The target is a nuclear transport factor 2 family protein from Burkholderia cenocepacia.

Target sequence: MDVGVMDKIEIHELCARSYLSVDHGDAWGFARKFTEDGVFIFQQKEYAGPEEICKFLEKYVVYERGYDDRHLITNHIVEPHLVGARSRFHVAKVNSSGDYTNIMVASAECLIRKNHDGWYFVRFKLI

Starting nanobody, numbered sequentially along the chain: EVQLVESGGGLVQAGGSLRLSCVASGIDVSSSFLAWYRQPPGNERDWVATIRPERIKYADSVKGRFTVSRDNAKNTLYLQMNSLEPEDTATYYCWDARNDIWGQGTLVTVSS

Backbone model:
């Protein structure tokens, strides 16, 4: 499959909107961006489909209540893949409280499929 | 290293049945997140079914006709395809979601 400039822009938007959803405590906003067969992989556990992913993220968001976390996507590469596109990037979770700023960095590997109404995650692995 | 090898494809008449195999090495099928995908001629790969230790999910287009199972002793994943239709013609692949590893595929042709 070929991945054009507009596809890359749309995929960058998808990833950004996904983390904006997380930052705003919108678990479904993140989860609904996955296909029915889509899998989110975090700390060697798999969450399959939007319902499971949403339930996991709801717990994560509740646990993080009271923090002003921001996720920043950097070094974002999009390339062709057998299911559509492959996206790789770094995510920095930034939290500022008082005089301190905490930064934690993870790597993301995503497989993304184009449906009639946009791009959706088939696989999202956070390392 | 993880490897997946599909087999069992062939030519079958509409209404017929076929069983595909995916032999795994480097992972344990009993505890893995595995899936079947298919690629119709000239199209992208489409999801068929997913198997996890605790449940199996099927695409709507194959529900009731296809069954996924595994033989843990042979470290093998199966796709039993019944009531085959010409629209089921595709190359079938197994996929290891955690490692993002695909097999080479096995061709299924359903003639009318």
């Amino acid at each position: 499959m070929d991945v054009g400039v507009m596809d890359k822009i749309e995929i960058h938007e998808l990833c950004a909107r996904s983390y904006l959803s997380v930052d705003h405590g919108d678990a479904w906003g993140f989860a609904r961006k996955f296909t029915e067969d889509g899998v989110f992989i975090f700390q060697q556990k798999e969450y399959a489909g939007p319902e499971e992913i949403c339930k996991f993220l709801e717990k994560y968001v509740v646990y993080e209540r009271g923090y002003d976390d921001r996720h920043l996507i950097t070094n974002h590469i999009v390339e062709p893949h057998l299911v559509g596109a492959r996206s790789r990037f770094h995510v920095a979770k930034v939290n500022s409280s008082g005089d301190y700023t905490n930064i934690m960095v993870a790597s993301a590997e995503c497989l993304i499929r184009k449906n009639h109404d946009g791009w959706y995650f088939v696989r999202f692995k956070l390392i | 290293e993880v490897q997946l090898v599909e087999s069992g494809g062939g030519l079958v008449q509409a209404g017929g049945s076929l069983r595909l195999s995916c032999v795994a090495s480097g992972i344990d099928v009993s505890s893995s997140f595995l899936a079947w995908y298919r690629q119709p001629p000239g199209n992208e790969r489409d999801w068929v079914a997913t198997i996890r230790p605790e449940r199996i999910k099927y695409a709507d287009s194959v529900k009731g006709r296809f069954t996924v199972s595994r033989d843990n002793a042979k470290n093998t994943l199966y796709l039993q395809m019944n009531s085959l239709e010409p629209e089921d013609t595709a190359t079938y692949y197994c996929w290891d979601a955690r490692n993002d590893i695909w097999g080479q595929g096995t061709l299924v042709t359903v003639s009318s």

All structures and changes in binding described here are computed predictions, not measurements.

## Step 1: N99S and D100W

With N99S and D100W in CDR3, predicted affinity decreases sharply from the starting design, our initial reference. The binder's Asp100 rests against target Arg123, which Asn99 only grazes. The variant cannot be placed reliably. Trading a small acid for a bulky indole beside arginine may be costly, but the two substitutions cannot be separated.

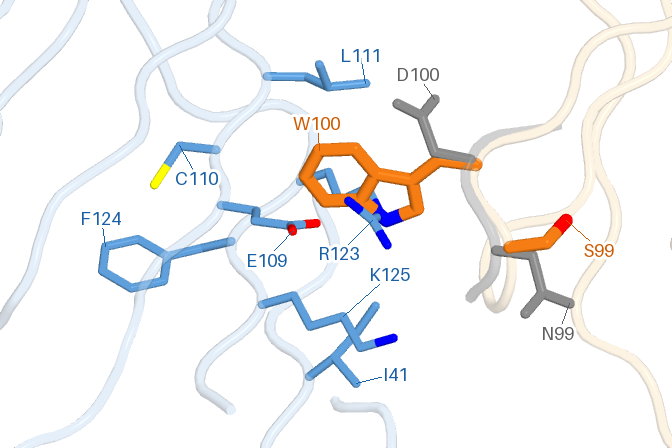
N99S and D100W, overlaid on the earlier pose near target Leu111, Arg123 and Lys125, with old side chains gray, new ones orange and target residues blue. These views use one predicted model apiece and draw its polar contacts as dashes; the text follows the consensus of the predictions, so the two can differ.

## Step 2: K57R and D100E

Combining K57R in CDR2 with D100E in CDR3 gives a much poorer predicted binder. In the reference, Lys57 hydrogen-bonds to the backbone of target Glu36. Both substitutions preserve charge while lengthening the side chain, yet no dependable pose emerges, suggesting that shape matters at one or both sites.

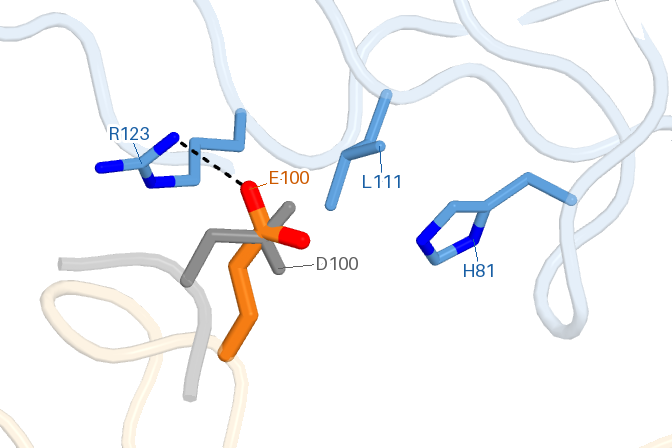
D100E beside target His81, Leu111 and Arg123.

## Step 3: R98G

The modelled interface deteriorates greatly with R98G in CDR3. Arg98 forms a salt bridge with target Glu46 and hydrogen bonds involving backbone atoms with target Gln44, Arg123 and Lys125. Glycine leaves the pose uncertain, probably because it removes the charge pairing and loosens the loop.

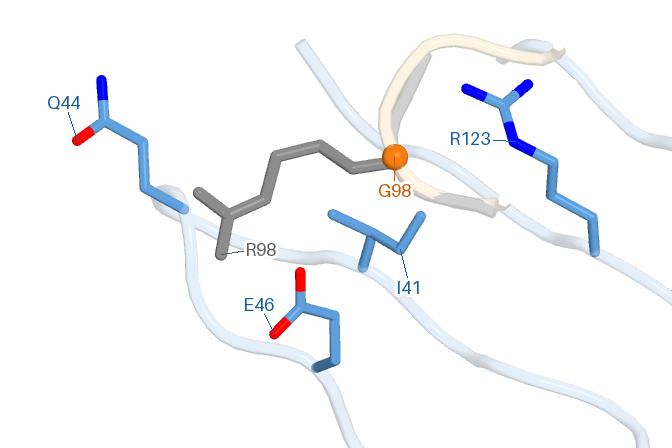
R98G, overlaid on the earlier pose near target Gln44, Glu46 and Arg123.

## Step 4: V29I and K57V

Predicted affinity increases with V29I in CDR1 and K57V in CDR2. Neither residue at position 29 makes lasting contact with the target. Val57 gives up lysine's backbone hydrogen bond and instead packs against target Glu36 and Asp37.

The pose also shifts. Framework Tyr37 now contacts target Val83 and hydrogen-bonds to Arg113, which the binder's Trp47 also reaches. Meanwhile, Phe33 leaves target Ala48, Trp95 leaves target Arg123, and Arg52 loses its salt bridge to target Glu52. The new seating may account for the gain, though neither substitution can be credited alone. Both are kept in the new reference.

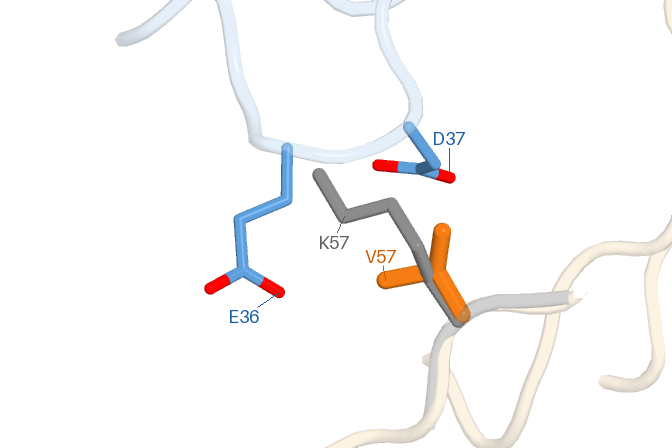
K57V beside target Glu36 and Asp37, with the old binder overlaid on the new pose.

## Step 5: F33H

F33H in CDR1 yields a better predicted binder. Histidine packs against target Val39 just as phenylalanine does, so the local contact explains little. The differences lie in CDR3: Asp100 gains a salt bridge with target Arg86, while Arg98 settles against target Arg123 despite their like charges. The smaller, more polar ring may permit an adjustment whose new ion pair outweighs that repulsion. This variant becomes the reference.

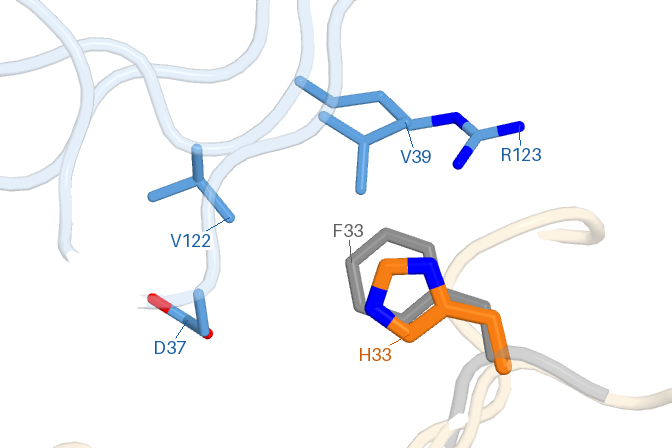
F33H near target Asp37, Val39 and Arg123.

## Step 6: H33Y and R52F

With H33Y in CDR1 and R52F in CDR2, the modelled interface improves. Tyr33 extends histidine's contact with target Val39 to Glu46 and Ala48. Where Arg52 touches only target Ala48, Phe52 also covers Asp37 and Val39. The two rings thus share a small hydrophobic patch, plausibly shielding it from water.

In addition, the binder's Arg55 gains a hydrogen bond to the backbone of target Ala48, and Arg98 moves away from the like charge of target Arg123. Both substitutions carry forward into the reference, their individual contributions unresolved.

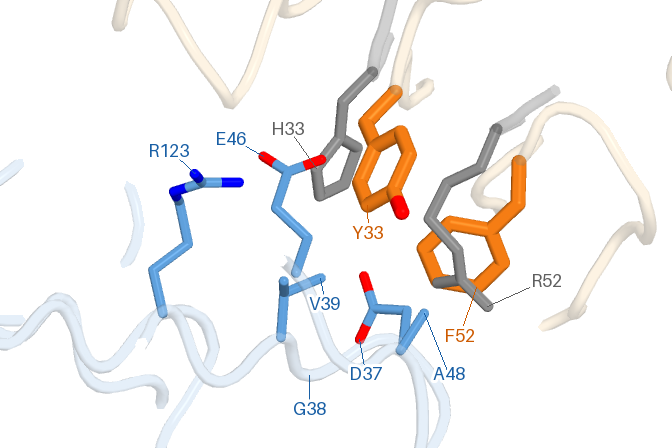
H33Y and R52F around target Asp37, Val39, Glu46 and Ala48.

## Step 7: V57F

V57F in CDR2 brings a large decrease in predicted affinity. Val57 now rests on target Glu36 alone, whereas phenylalanine also reaches Asp37. The binder's Ala97 and Arg98 gain backbone hydrogen bonds with target Arg123, but Asp100 loses its salt bridge to target Arg86. The larger side chain may nudge the binder at the expense of that distant pair. The reference keeps valine.

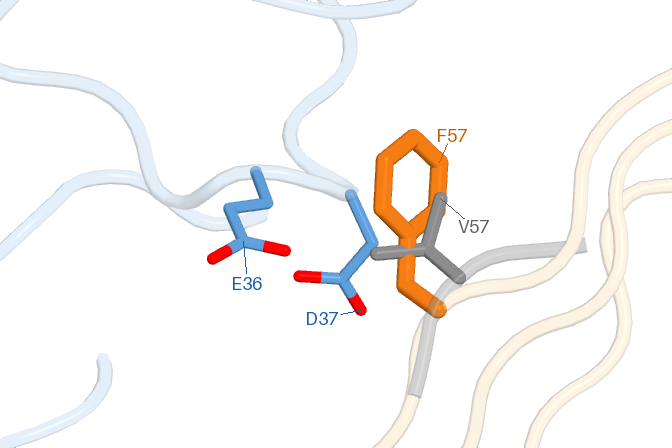
V57F beside target Glu36 and Asp37.

## Step 8: Y33N and R98Y

The variant carrying Y33N in CDR1 and R98Y in CDR3 is a far poorer predicted binder. Asn33 retains only target Val39 of tyrosine's contacts, and Phe52 slips off that valine. Tyr98 packs against target Ile41 and Glu46 and, like Ala97, makes a backbone hydrogen bond with target Arg123. Being neutral, however, it cannot replace arginine's salt bridge to Glu46. Both the reduced aromatic cover and the lost charge could contribute.

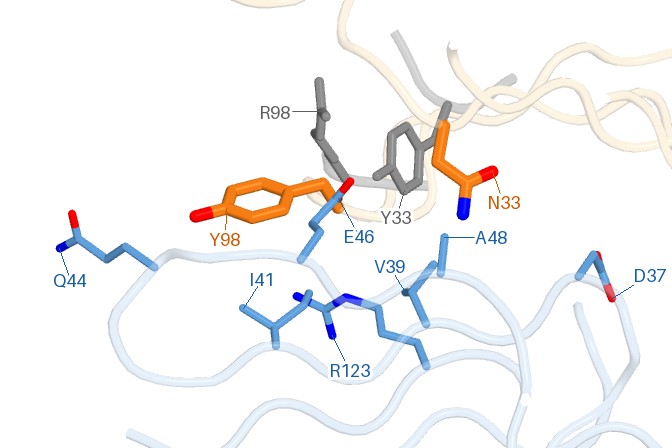
Y33N and R98Y near target Val39, Ile41, Glu46 and Arg123.

## Step 9: R55V

Predicted affinity decreases steeply with R55V in CDR2. Arginine's long side chain can donate a hydrogen bond to the backbone of target Ala48, while the short, nonpolar valine makes no persistent contact. With no other contact changes, the loss of this bond is the likeliest explanation.

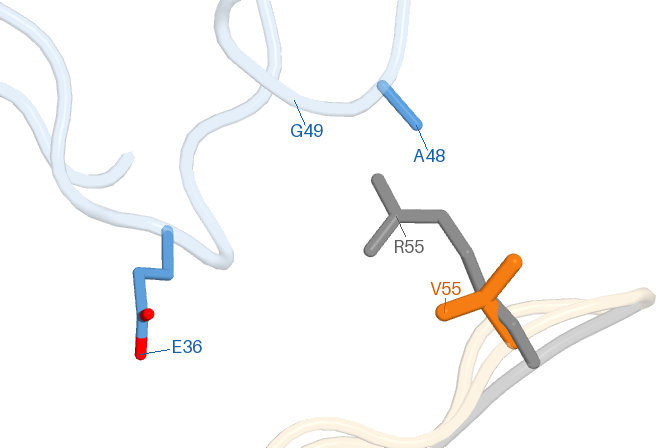
R55V near target Glu36, Ala48 and Gly49.

## Step 10: R98M and D100S

When R98M and D100S are made together in CDR3, the modelled interface deteriorates severely. In the reference, Arg98 pairs with target Glu46, while Asp100 pairs with target Arg86 and both packs against and hydrogen-bonds to His81. The variant has no well-defined pose. Methionine offers length and serine polarity, but neither can form a salt bridge, which probably leaves the loop poorly anchored.

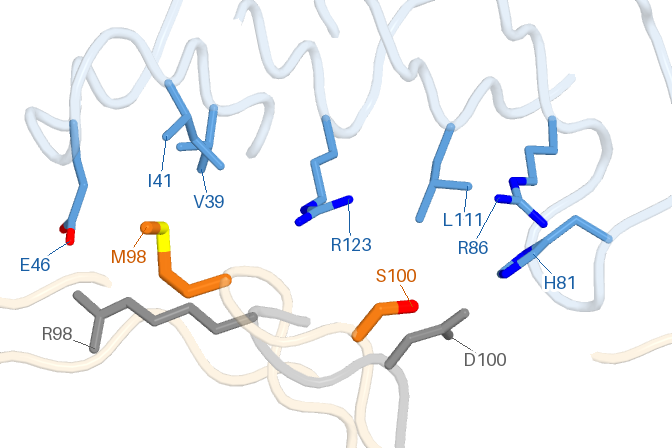
R98M and D100S near target Glu46, His81 and Arg86.

## Step 11: Y33K and A97G

Y33K in CDR1 with A97G in CDR3 makes a much poorer predicted binder. Tyr33 covers target Val39, Glu46 and Ala48, while Ala97 only brushes target Arg123. No trustworthy pose is found for the variant. Lysine lacks a flat face for that patch and glycine may make CDR3 more mobile, so either could be responsible.

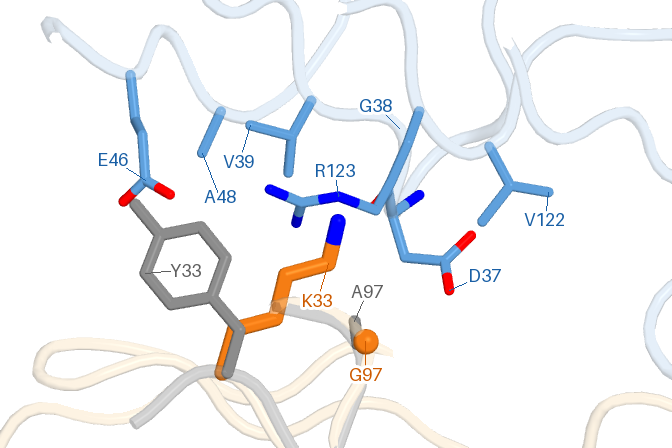
Y33K and A97G, overlaid on the earlier pose near target Val39, Glu46, Ala48 and Arg123.

## Step 12: T50S and R55E

A large decrease in predicted affinity follows T50S and R55E, both in CDR2. Thr50 packs against and hydrogen-bonds to target Asp37; serine keeps the hydroxyl but drops the methyl. Glutamate cannot donate Arg55's hydrogen bond to target Ala48, and it adds negative charge near an acidic loop. This may explain why the variant's pose is unresolved, although serine's share is unknown.

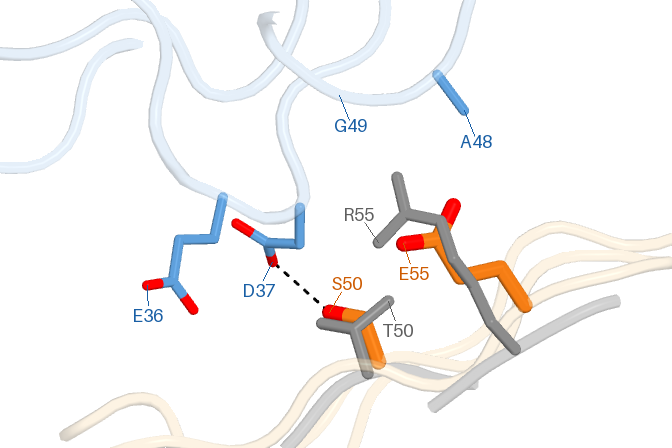
T50S and R55E near target Glu36, Asp37 and Ala48.

## Step 13: V57L

With V57L in CDR2, the modelled interface deteriorates greatly. Like phenylalanine, leucine adds target Asp37 to valine's contact with Glu36. Again Arg98 gains a backbone hydrogen bond with target Arg123, and again Asp100 loses target Arg86. The repetition suggests that even one extra carbon here disturbs how the binder sits.

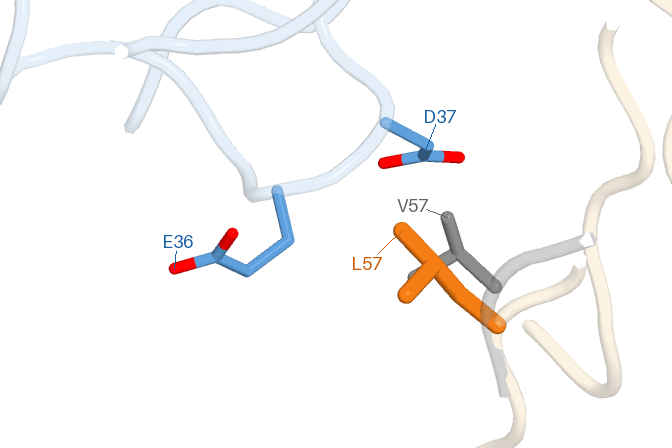
V57L beside target Glu36 and Asp37.

## Step 14: V57N

V57N in CDR2 produces a far poorer predicted binder. Valine's packing against target Glu36 gives way to an uncertain pose, so no new contacts can explain the result. Asparagine is similar in size, which suggests that nonpolar character or branching close to the backbone also matters.

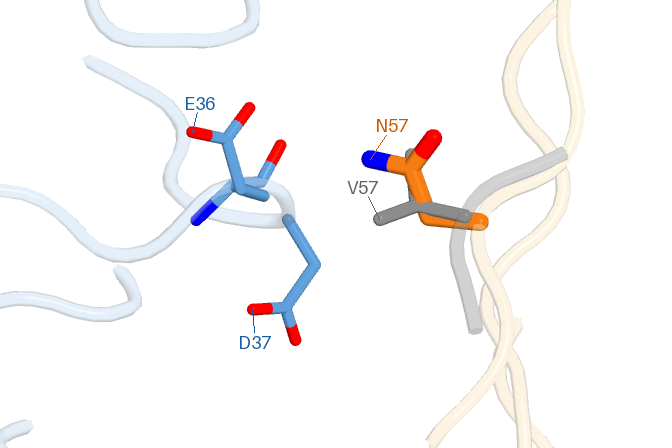
V57N beside target Glu36 and Asp37.

## Step 15: Y33W and F52P

Predicted affinity decreases with Y33W in CDR1 and F52P in CDR2. Trp33 keeps target Val39 but exchanges Glu46 and Ala48 for Arg123. Pro52 makes no lasting contact, abandoning phenylalanine's hold on target Asp37, Val39 and Ala48. Arg55 trades its bond to target Ala48 for a salt bridge with Glu36, and Arg98 gains a backbone hydrogen bond with target Arg123. These additions apparently fail to make up for uncovering the patch around Ala48.

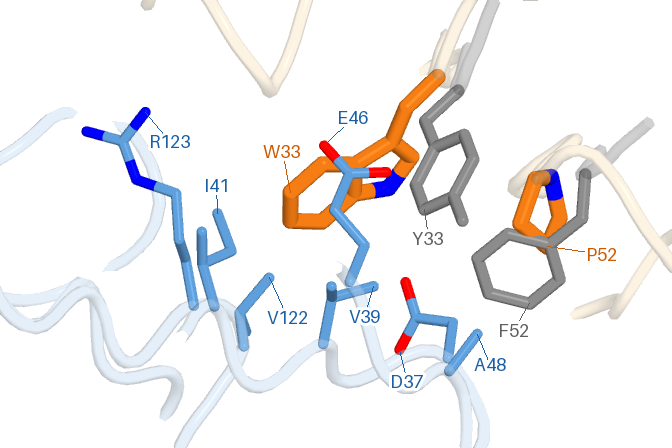
Y33W and F52P near target Val39, Ala48 and Arg123.

## Step 16: F52Y and R98F

Pairing F52Y in CDR2 with R98F in CDR3 makes the modelled interface deteriorate sharply. Tyr52 keeps target Asp37 and Ala48 and hydrogen-bonds to the backbone of Asp37 and Gly38, but leaves Val39. Phe98 packs against target Ile41 and Glu46 and joins Ala97 in backbone hydrogen bonding with target Arg123. As in step 8, both the Glu46 salt bridge and position 52's contact with Val39 disappear, and either loss may matter.

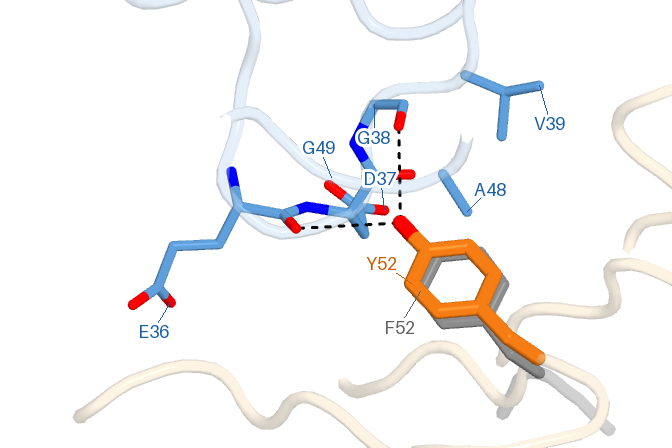
F52Y near target Asp37, Gly38, Val39 and Ala48.

## Step 17: R55K and D100W

R55K in CDR2 and D100W in CDR3 give a much poorer predicted binder. The nanobody adopts a different pose. Lys55 leaves target Ala48 to pack against Tyr67 and form a salt bridge with Asp68. Trp100 lies against target Trp28, Pro50, Glu51 and Cys54 instead of His81 and Arg86. These contacts probably reflect loss of the original fit, and neither substitution is kept.

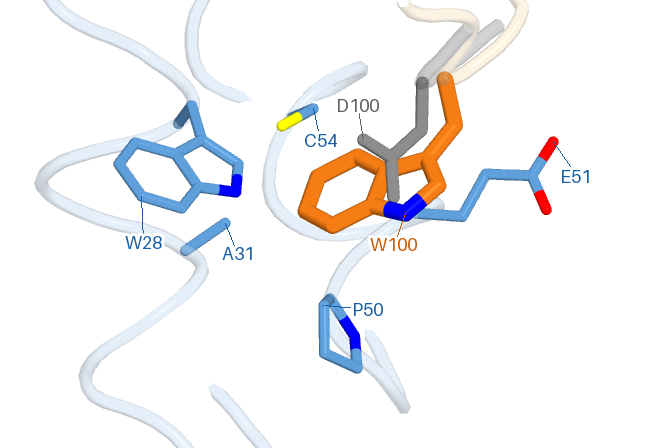
D100W near target Trp28, Pro50, Glu51 and Cys54, with the old binder overlaid on the new pose.

## What the target favors

The best design is the reference from step 6, carrying V29I, F33Y, R52F and K57V. Its interface is modelled with confidence, and its predicted affinity is far higher than that of the starting nanobody.

Final sequence: EVQLVESGGGLVQAGGSLRLSCVASGIDISSSYLAWYRQPPGNERDWVATIFPERIVYADSVKGRFTVSRDNAKNTLYLQMNSLEPEDTATYYCWDARNDIWGQGTLVTVSS

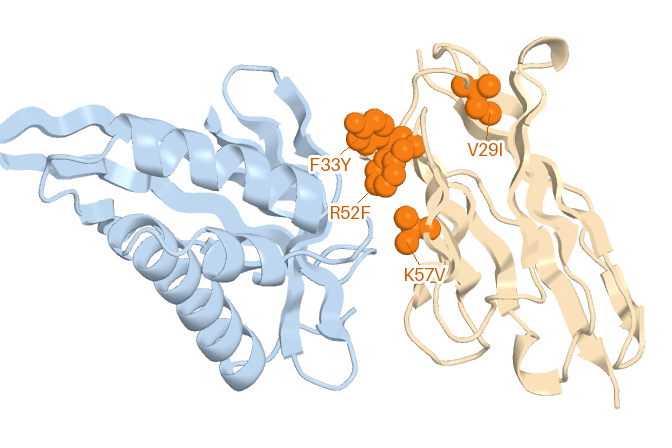
The whole final complex, with the target pale blue, the binder pale orange and side chains that differ from the start as orange spheres.

The predictions favor aromatic cover over target Val39 and Ala48, supplied by Tyr33 and Phe52 together. In CDR3, they favor Arg98 opposite target Glu46 and Asp100 opposite target His81 and Arg86, although position 100 is never varied alone. CDR2 does best with Arg55 bonding to the backbone of target Ala48 and a compact, nonpolar Val57 against target Glu36.

Around these positions, the binder's Thr50 and Trp47 hydrogen-bond to target Asp37, and Tyr37 to target Arg113. Trp95 and Trp102 cover a hydrophobic surface formed by target Leu82, Val83, Leu111 and Val122. These residues are never substituted individually, so their importance is inferred from the structure.

The predictions argue against neutralizing the CDR3 charges, removing Arg55, uncovering Val39 and Ala48, or placing a larger or polar side chain at position 57. Extra packing or backbone hydrogen bonds with target Arg123 do not appear to compensate when a CDR3 salt bridge is lost.